# Design review of a minibinder against Pyrococcus furiosus PF1300

Target, the UPF0248 protein PF1300 (possibly one domain of it): MRKGSVKEVLAKIKYDPRENEEDYFIIIEHRGSYGNVRKIPVSLIELGHGYFFVGETQIPYHRILKVVRKDGRVVWESRKRGLK

Starting binder, a helical miniprotein of 77 residues: SRRRFIRRLVEQAVDIVMYGEDNGISLEDIERVKERLSPERREALDVALELYRRYGPEEFRRNIKEPLFERLERLFQ

This is the structural model for those sequences.
């Protein structure tokens, strides 16, 4: 599952006409969410340079832990120390 | 701020057009992406595509961000 940066993976999902963005979710680190993570449909985000947006909220890419398909397959995963 | 927002519209529109160029996807197929975008992002992509067609990929990649920014500032007055 090594396809470069998470932005590149998300760009394929959102910009490649052969992809269906409704099939994908991001898992982000979120202090106030139950279990300290939040699952957001990719259809609800918009990509920026160093950040993505959910509505008016600007979130840096490094908060993304995983990108997953609706069938459960992980298509990108952060290599950071989220496992401790 | 409004200038920062417009800057981000520019970056996103350029990224979309260059994604298509870098991956051999036709401009017509990239235009279908507009259905997934907010109104402001659709407008920015429309202007970016106009400029891409006018100036070609090399000029677009190197120099288009400021002209696109200026166009969007006027458009969103």
């Amino acid at each position: 599952m090594r396809k470069g940066s998470v932005k590149e993976v998300l760009a394929k999902i959102k910009y490649d006409p052969r992809e269906n963005e409704e099939d994908y979710f991001i898992i982000i680190e979120h202090r106030g969410s139950y279990g300290n993570v939040r699952k957001i449909p990719v259809s609800l985000i918009e990509l920026g340079h160093g950040y993505f947006f959910v509505g008016e909220t600007q979130i840096p890419y490094h908060r993304i832990l995983k990108v997953v398909r609706k069938d459960g397959r992980v298509v990108w995963e952060s290599r950071k120390r989220g496992l401790k | 701020s409004r200038r920062r927002f417009i800057r981000r519209l520019v970056e996103q529109a350029v990224d979309i057009v260059m994604y298509g160029e870098d991956n051999g996807i036709s401009l017509e197929d990239i235009e279908r992406v507009k259905e997934r975008l907010s109104p402001e992002r659709r407008e920015a992509l429309d202007v970016a595509l106009e400029l891409y067609r006018r100036y070609g990929p090399e000029e677009f990649r190197r120099n288009i961000k400021e002209p696109l920014f200026e166009r969007l500032e006027r458009l969103f007055q």

The site on the target comprised Ala11 through Tyr15 and Glu21 in helices, Phe53 in a strand, and Asp16 through Glu19, Glu46, Gly55 and Glu56 in loops. All structures and binding outcomes here were predicted by computation, and none was measured in an experiment.

Each mutant was made from the best design so far, the incumbent, and compared with it. The first incumbent was the starting binder, which could not be placed on the target with confidence.

1. The first mutant had tyrosine in place of Arg41, in the binder's third helix, where no contacts could yet be assigned. It scored below the incumbent, and Arg41 stayed. The mutant's placement was also uncertain, so contacts could not explain the cost of trading a positive charge for an aromatic ring.

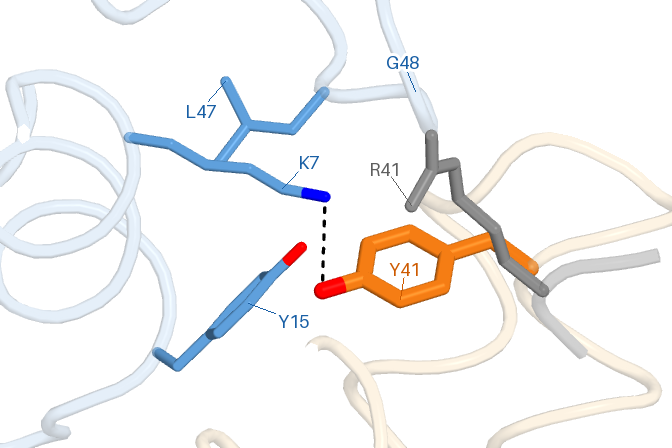
Tyrosine (orange) in place of binder Arg41 (gray), with target Lys7, Tyr15, Leu47 and Gly48 (blue) and the old binder overlaid on the new pose. Each close-up shows one of several predicted models, with close polar atoms joined by dashes; the description keeps to bonds found in a majority of the models.

2. Proline was put in place of Gly24, a binder loop residue whose contacts were likewise unknown. Computed binding went down, and glycine was kept. There was still no reliable model of the complex. Glycine allows backbone angles that proline cannot adopt, so the replacement may have strained the turn between the first two helices.

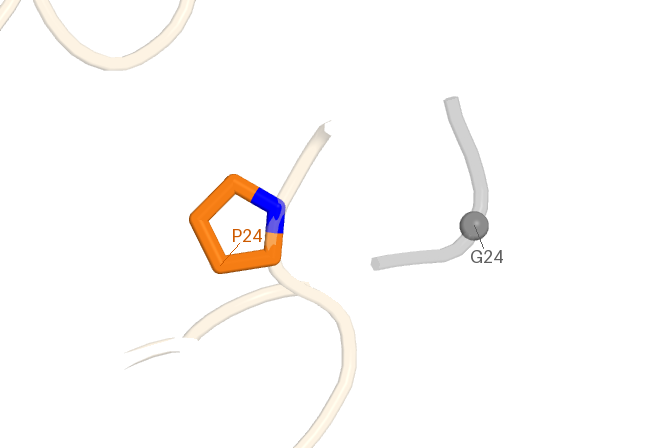
Proline in place of binder Gly24, with no target residue near enough to draw.

3. Serine took the place of Asp46, in the binder's third helix, again with no known partner on the target. The replacement was predicted to improve binding and was carried forward. The binder now had a credible pose, although Ser46 made no stable contact with the target. The benefit was probably indirect, perhaps through altered helix packing or the removal of a negative charge.

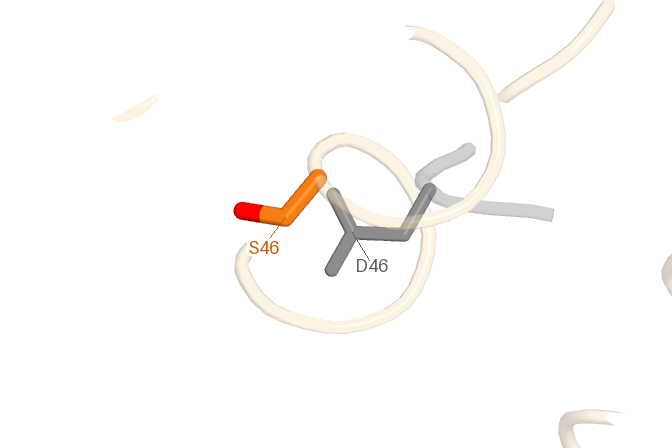
Serine in place of binder Asp46, with no target residue in range.

4. This mutant carried phenylalanine in place of Ile16, which lay in the binder's first helix and rested against target Tyr15. Computed binding fell steeply, and Ile16 was retained. The mutant could no longer be placed reliably. Both side chains are hydrophobic, so the likely problem was shape, with the larger, flat ring failing to fit beside the target's tyrosine.

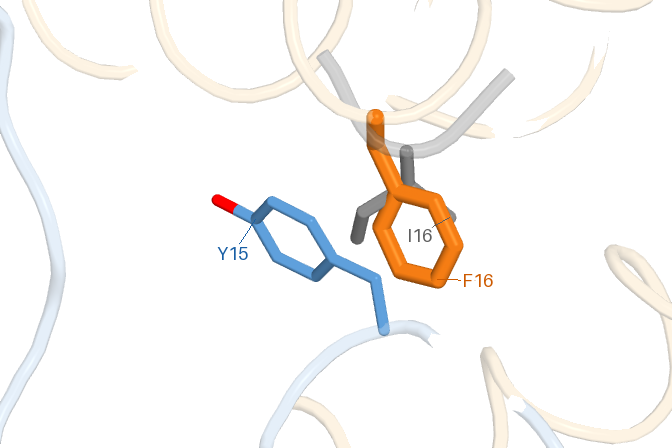
Phenylalanine in place of binder Ile16, shown with target Tyr15.

5. Isoleucine went in place of Leu27, a residue of the binder's second helix with no consistent target contact. The mutant scored about level with the incumbent and was not adopted. Ile27 did not engage the target either, and the position seemed indifferent to which of the two isomers it held.

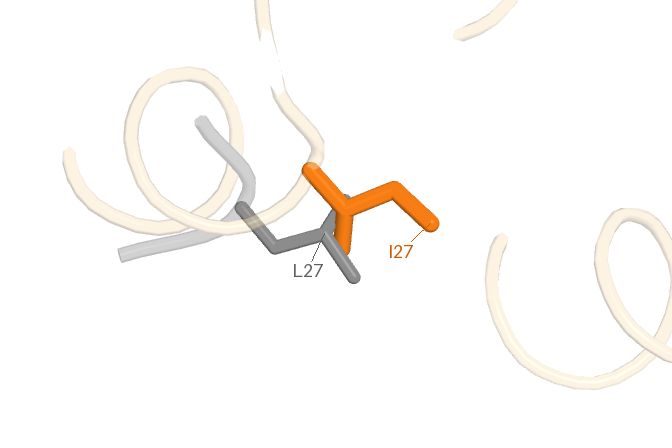
Isoleucine in place of binder Leu27, with no target residue close enough to show.

6. Isoleucine was put in place of Leu49, in the binder's third helix and also without a lasting target contact. Computed binding went up, and the mutant became the incumbent, carrying Ser46 and Ile49. The new residue gained no stable contact to explain this. Moving the side chain's branch point may have suited the packing within the binder.

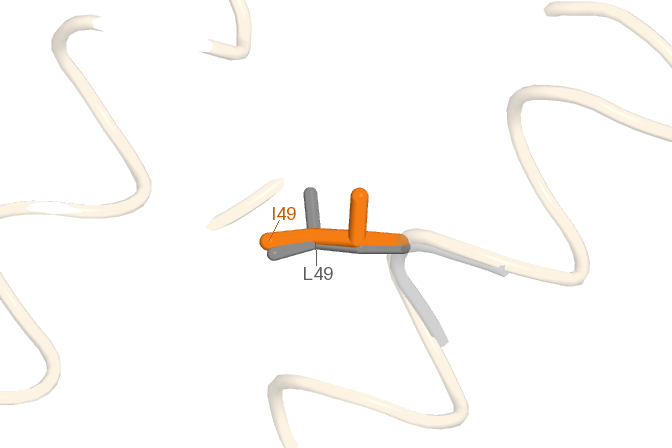
Isoleucine in place of binder Leu49, with no target residue nearby.

7. The next mutant had glutamate in place of Ile16, the binder residue lying against target Tyr15. It scored far below the incumbent and was dropped. No dependable pose remained, probably because a carboxylate is costly to strip of water and press against an aromatic ring. Together with the phenylalanine result, this suggested that the position needed both nonpolar character and a compact shape.

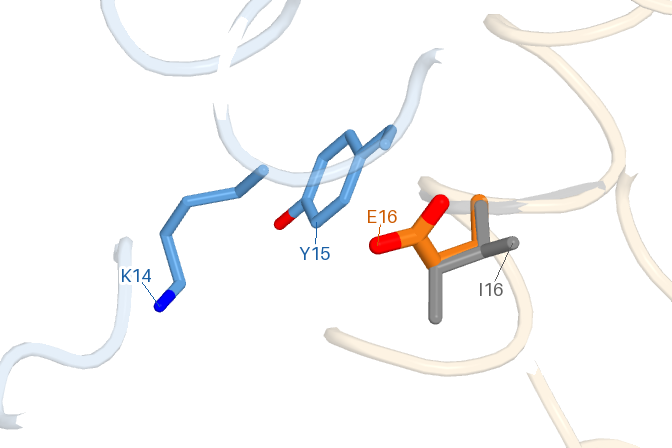
Glutamate in place of binder Ile16, overlaid on the earlier pose with target Lys14 and Tyr15.

8. Methionine took the place of Arg8 in the binder's first helix. The arginine formed salt bridges with target Glu46 and Glu56, lay against Phe53 and hydrogen-bonded to the backbone of Gly55. Computed binding was essentially unchanged, and Arg8 stayed. Met8 preserved only the Phe53 contact, while target Glu46 gained a hydrogen bond from binder Gln12 and lost a salt bridge with binder Arg41. Nonpolar packing and the new hydrogen bond may have compensated, or the salt bridges may have been worth little once the cost of displacing water was paid.

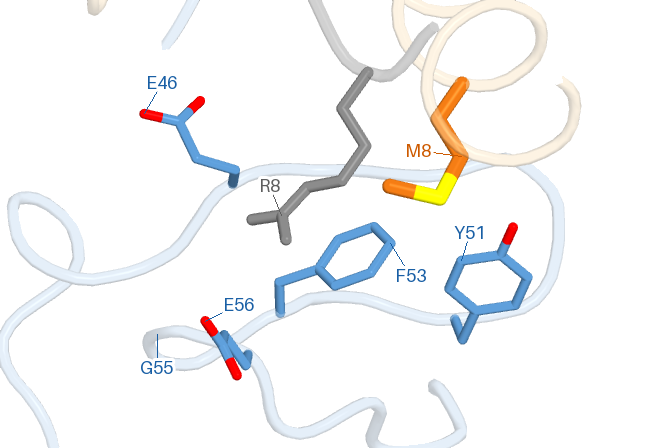
Methionine in place of binder Arg8, shown with target Glu46, Tyr51, Phe53, Gly55 and Glu56.

9. Aspartate went in place of Ile25, a binder loop residue that sat against target Pro17. The replacement was predicted to impair binding severely and was not kept. The complex lost its well-defined arrangement. Proline's ring offers a nonpolar surface, which isoleucine could cover and a short, charged side chain presumably could not.

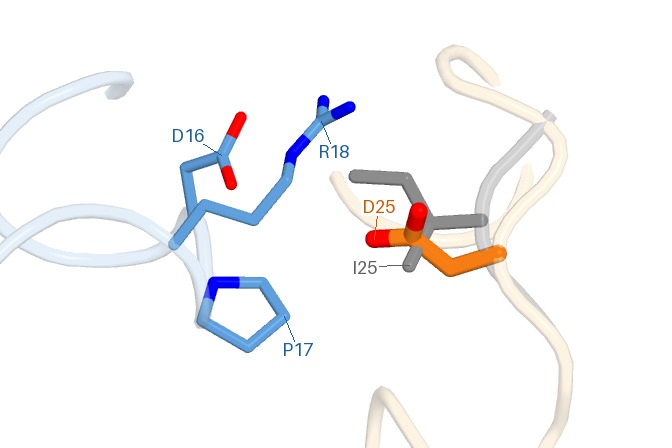
Aspartate in place of binder Ile25, overlaid on the earlier pose with target Asp16, Pro17 and Arg18.

10. Glutamate was put in place of Tyr19, in the binder's first helix. The tyrosine lay across target Ala11, Lys12, Tyr15 and Asp16, and also hydrogen-bonded to Asp16. Computed binding went down sharply, so the incumbent stood. The mutant had no trustworthy placement. Glutamate probably gave up the ring's broad contact while bringing a like charge close to target Asp16.

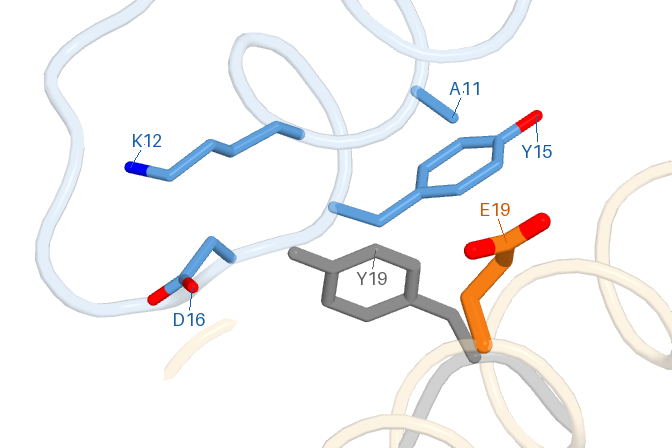
Glutamate in place of binder Tyr19, overlaid on the earlier pose with target Ala11, Lys12, Tyr15 and Asp16.

11. This mutant had leucine in place of Gln12, a residue of the binder's first helix that only grazed target Tyr15 and Glu46. It scored far above the incumbent, and Leu12 was carried forward with Ser46 and Ile49. Leucine made firm contact with both target residues. Sitting one helical turn from binder Ile16, it probably extended the hydrophobic surface around target Tyr15 and spared the interface a partly buried amide.

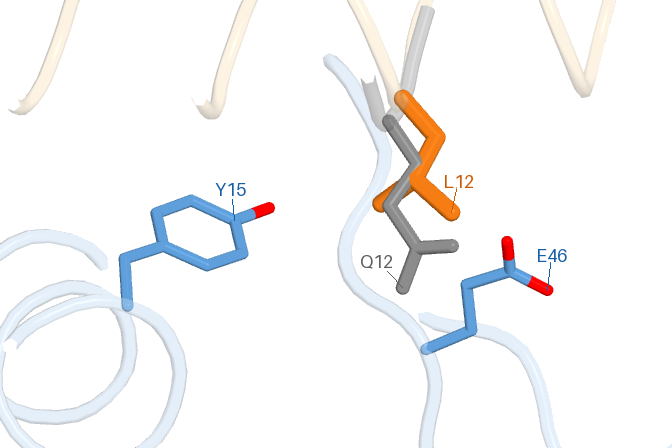
Leucine in place of binder Gln12, shown with target Tyr15 and Glu46.

12. Alanine took the place of Arg32, which brushed target Pro17 from the binder's second helix. Expected affinity was about the same, and the replacement was not adopted. Ala32 kept a similarly marginal contact with Pro17, suggesting that the arginine's length and charge had added little.

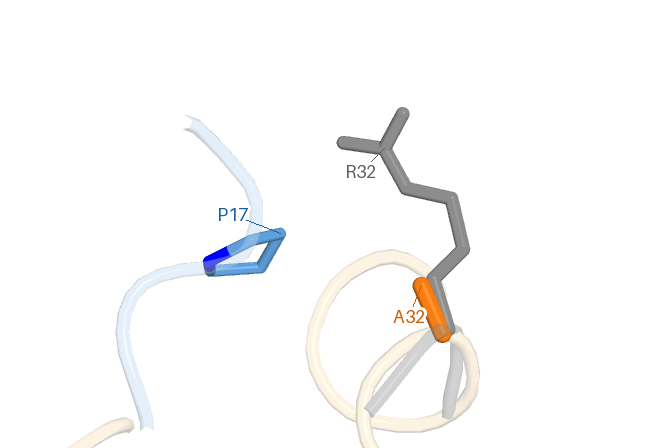
Alanine in place of binder Arg32, shown with target Pro17.

13. Arginine went in place of binder Tyr19, which in this incumbent still covered target Ala11, Lys12, Tyr15 and Asp16, though without the hydrogen bond. The replacement was expected to reduce affinity greatly, and tyrosine stayed. Although arginine might have paired with target Asp16, no reliable pose emerged. With both charges now disfavored, the likeliest requirement was the packing of the aromatic ring.

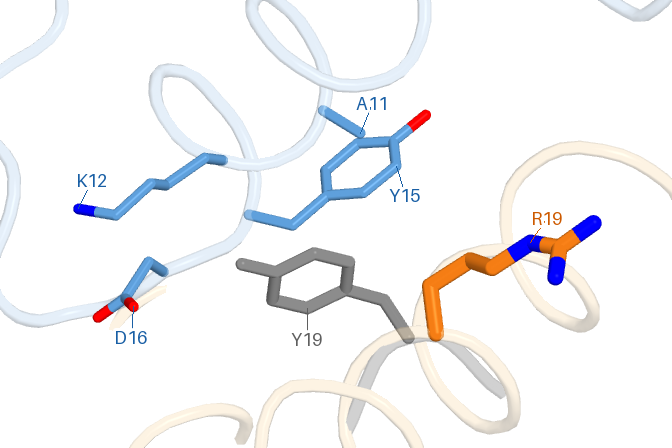
Arginine in place of binder Tyr19, overlaid on the earlier pose with target Ala11, Lys12, Tyr15 and Asp16.

14. Alanine was put in place of Val14, which belonged to the binder's first helix but had no persistent target contact. Computed binding went down, and Val14 was kept. Ala14 made no such contact either, so the interface offered no explanation. The smaller side chain may have loosened the internal packing that supported this helix.

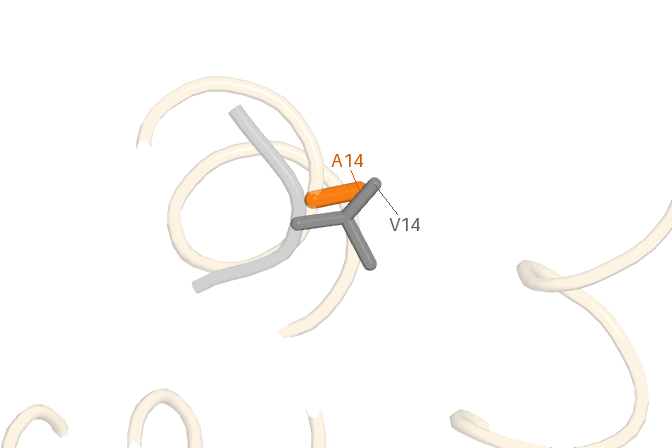
Alanine in place of binder Val14, with no target residue in range.

15. Two replacements came together: lysine in place of Asn23, at the end of the binder's first helix, and aspartate in place of Ser38, in the loop before its third. Neither original residue held a stable target contact. The pair was predicted to improve binding, and both entered the incumbent. The new residues did not engage the target either. A positive charge near a helix's C-terminus and an aspartate just before a helix can each stabilize a fold, which may have helped here. Neither was tried alone, so the credit could not be divided.

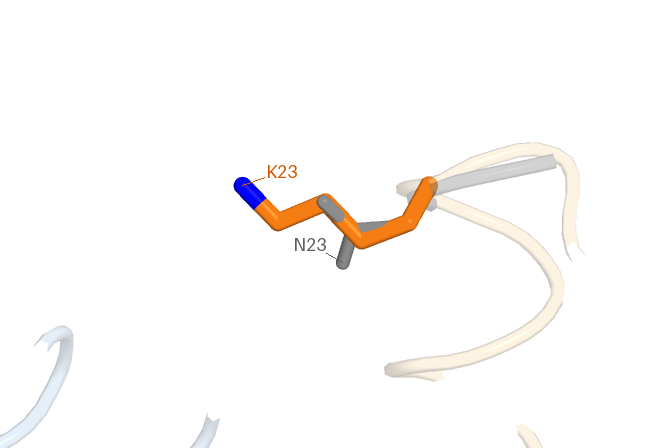
Lysine in place of binder Asn23, with no target residue near enough to draw.

16. Aspartate took the place of binder Arg8, which still paired with target Glu46 and Glu56, lay against Phe53 and hydrogen-bonded to the Gly55 backbone. The mutant scored far below the incumbent and was set aside. Asp8 had no lasting target contact, and binder Leu12 lost its contact with target Glu46. A new salt bridge from binder Asp15 to target Lys7 and a hydrogen bond from binder Tyr19 to target Asp16 did not make up the difference. Since neutral methionine had been tolerated earlier, the likely causes were repulsion from the two glutamates and the loss of packing against Phe53.

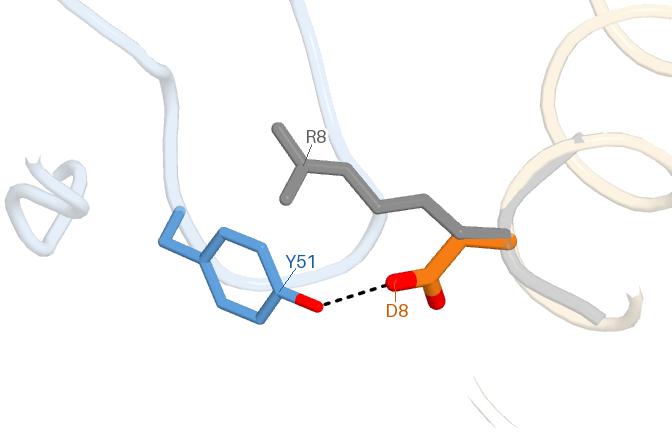
Aspartate in place of binder Arg8, with target Tyr51 and the old binder overlaid on the new pose.

The best design overall was mutant 15, which carried Leu12, Lys23, Asp38, Ser46 and Ile49. It scored far above the starting binder, and its interface was predicted with confidence.

Final binder: SRRRFIRRLVELAVDIVMYGEDKGISLEDIERVKERLDPERREALSVAIELYRRYGPEEFRRNIKEPLFERLERLFQ

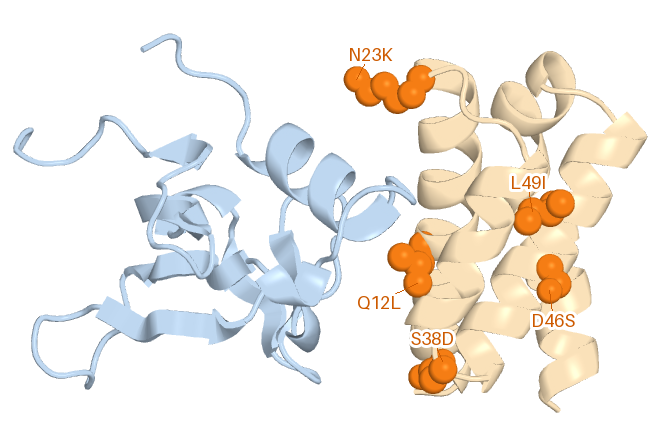
The whole final complex, with the target in pale blue, the binder in pale orange and the side chains that differ from the start as orange spheres.

The predictions favored a binder that surrounded target Tyr15 with closely fitting, mostly nonpolar side chains. The binder's first helix supplied leucine at position 12, compact isoleucine at 16, and a tyrosine ring at 19 that also covered target Ala11, Lys12 and Asp16. Nearby, binder position 25 favored a hydrophobic residue against target Pro17. Position 8 suited a long side chain that reached target Phe53, either methionine or arginine, the latter also pairing with target Glu46 and Glu56.

Other contacts completed the modelled interface. Binder Asp15 and Val33 lay against target Tyr15, and binder Arg36 hydrogen-bonded to the target backbone at Lys14, Asp16, Pro17 and Glu19, but these three were never varied. Binder Arg41 formed a salt bridge with target Glu46 and was replaced only before a reliable pose existed.

Away from the interface, the predictions favored binder Ser46, Ile49 and the Lys23 and Asp38 pair, along with keeping Val14 and Gly24. They weighed most heavily against phenylalanine or glutamate at position 16, a charge of either sign at 19, and aspartate at 8 or 25.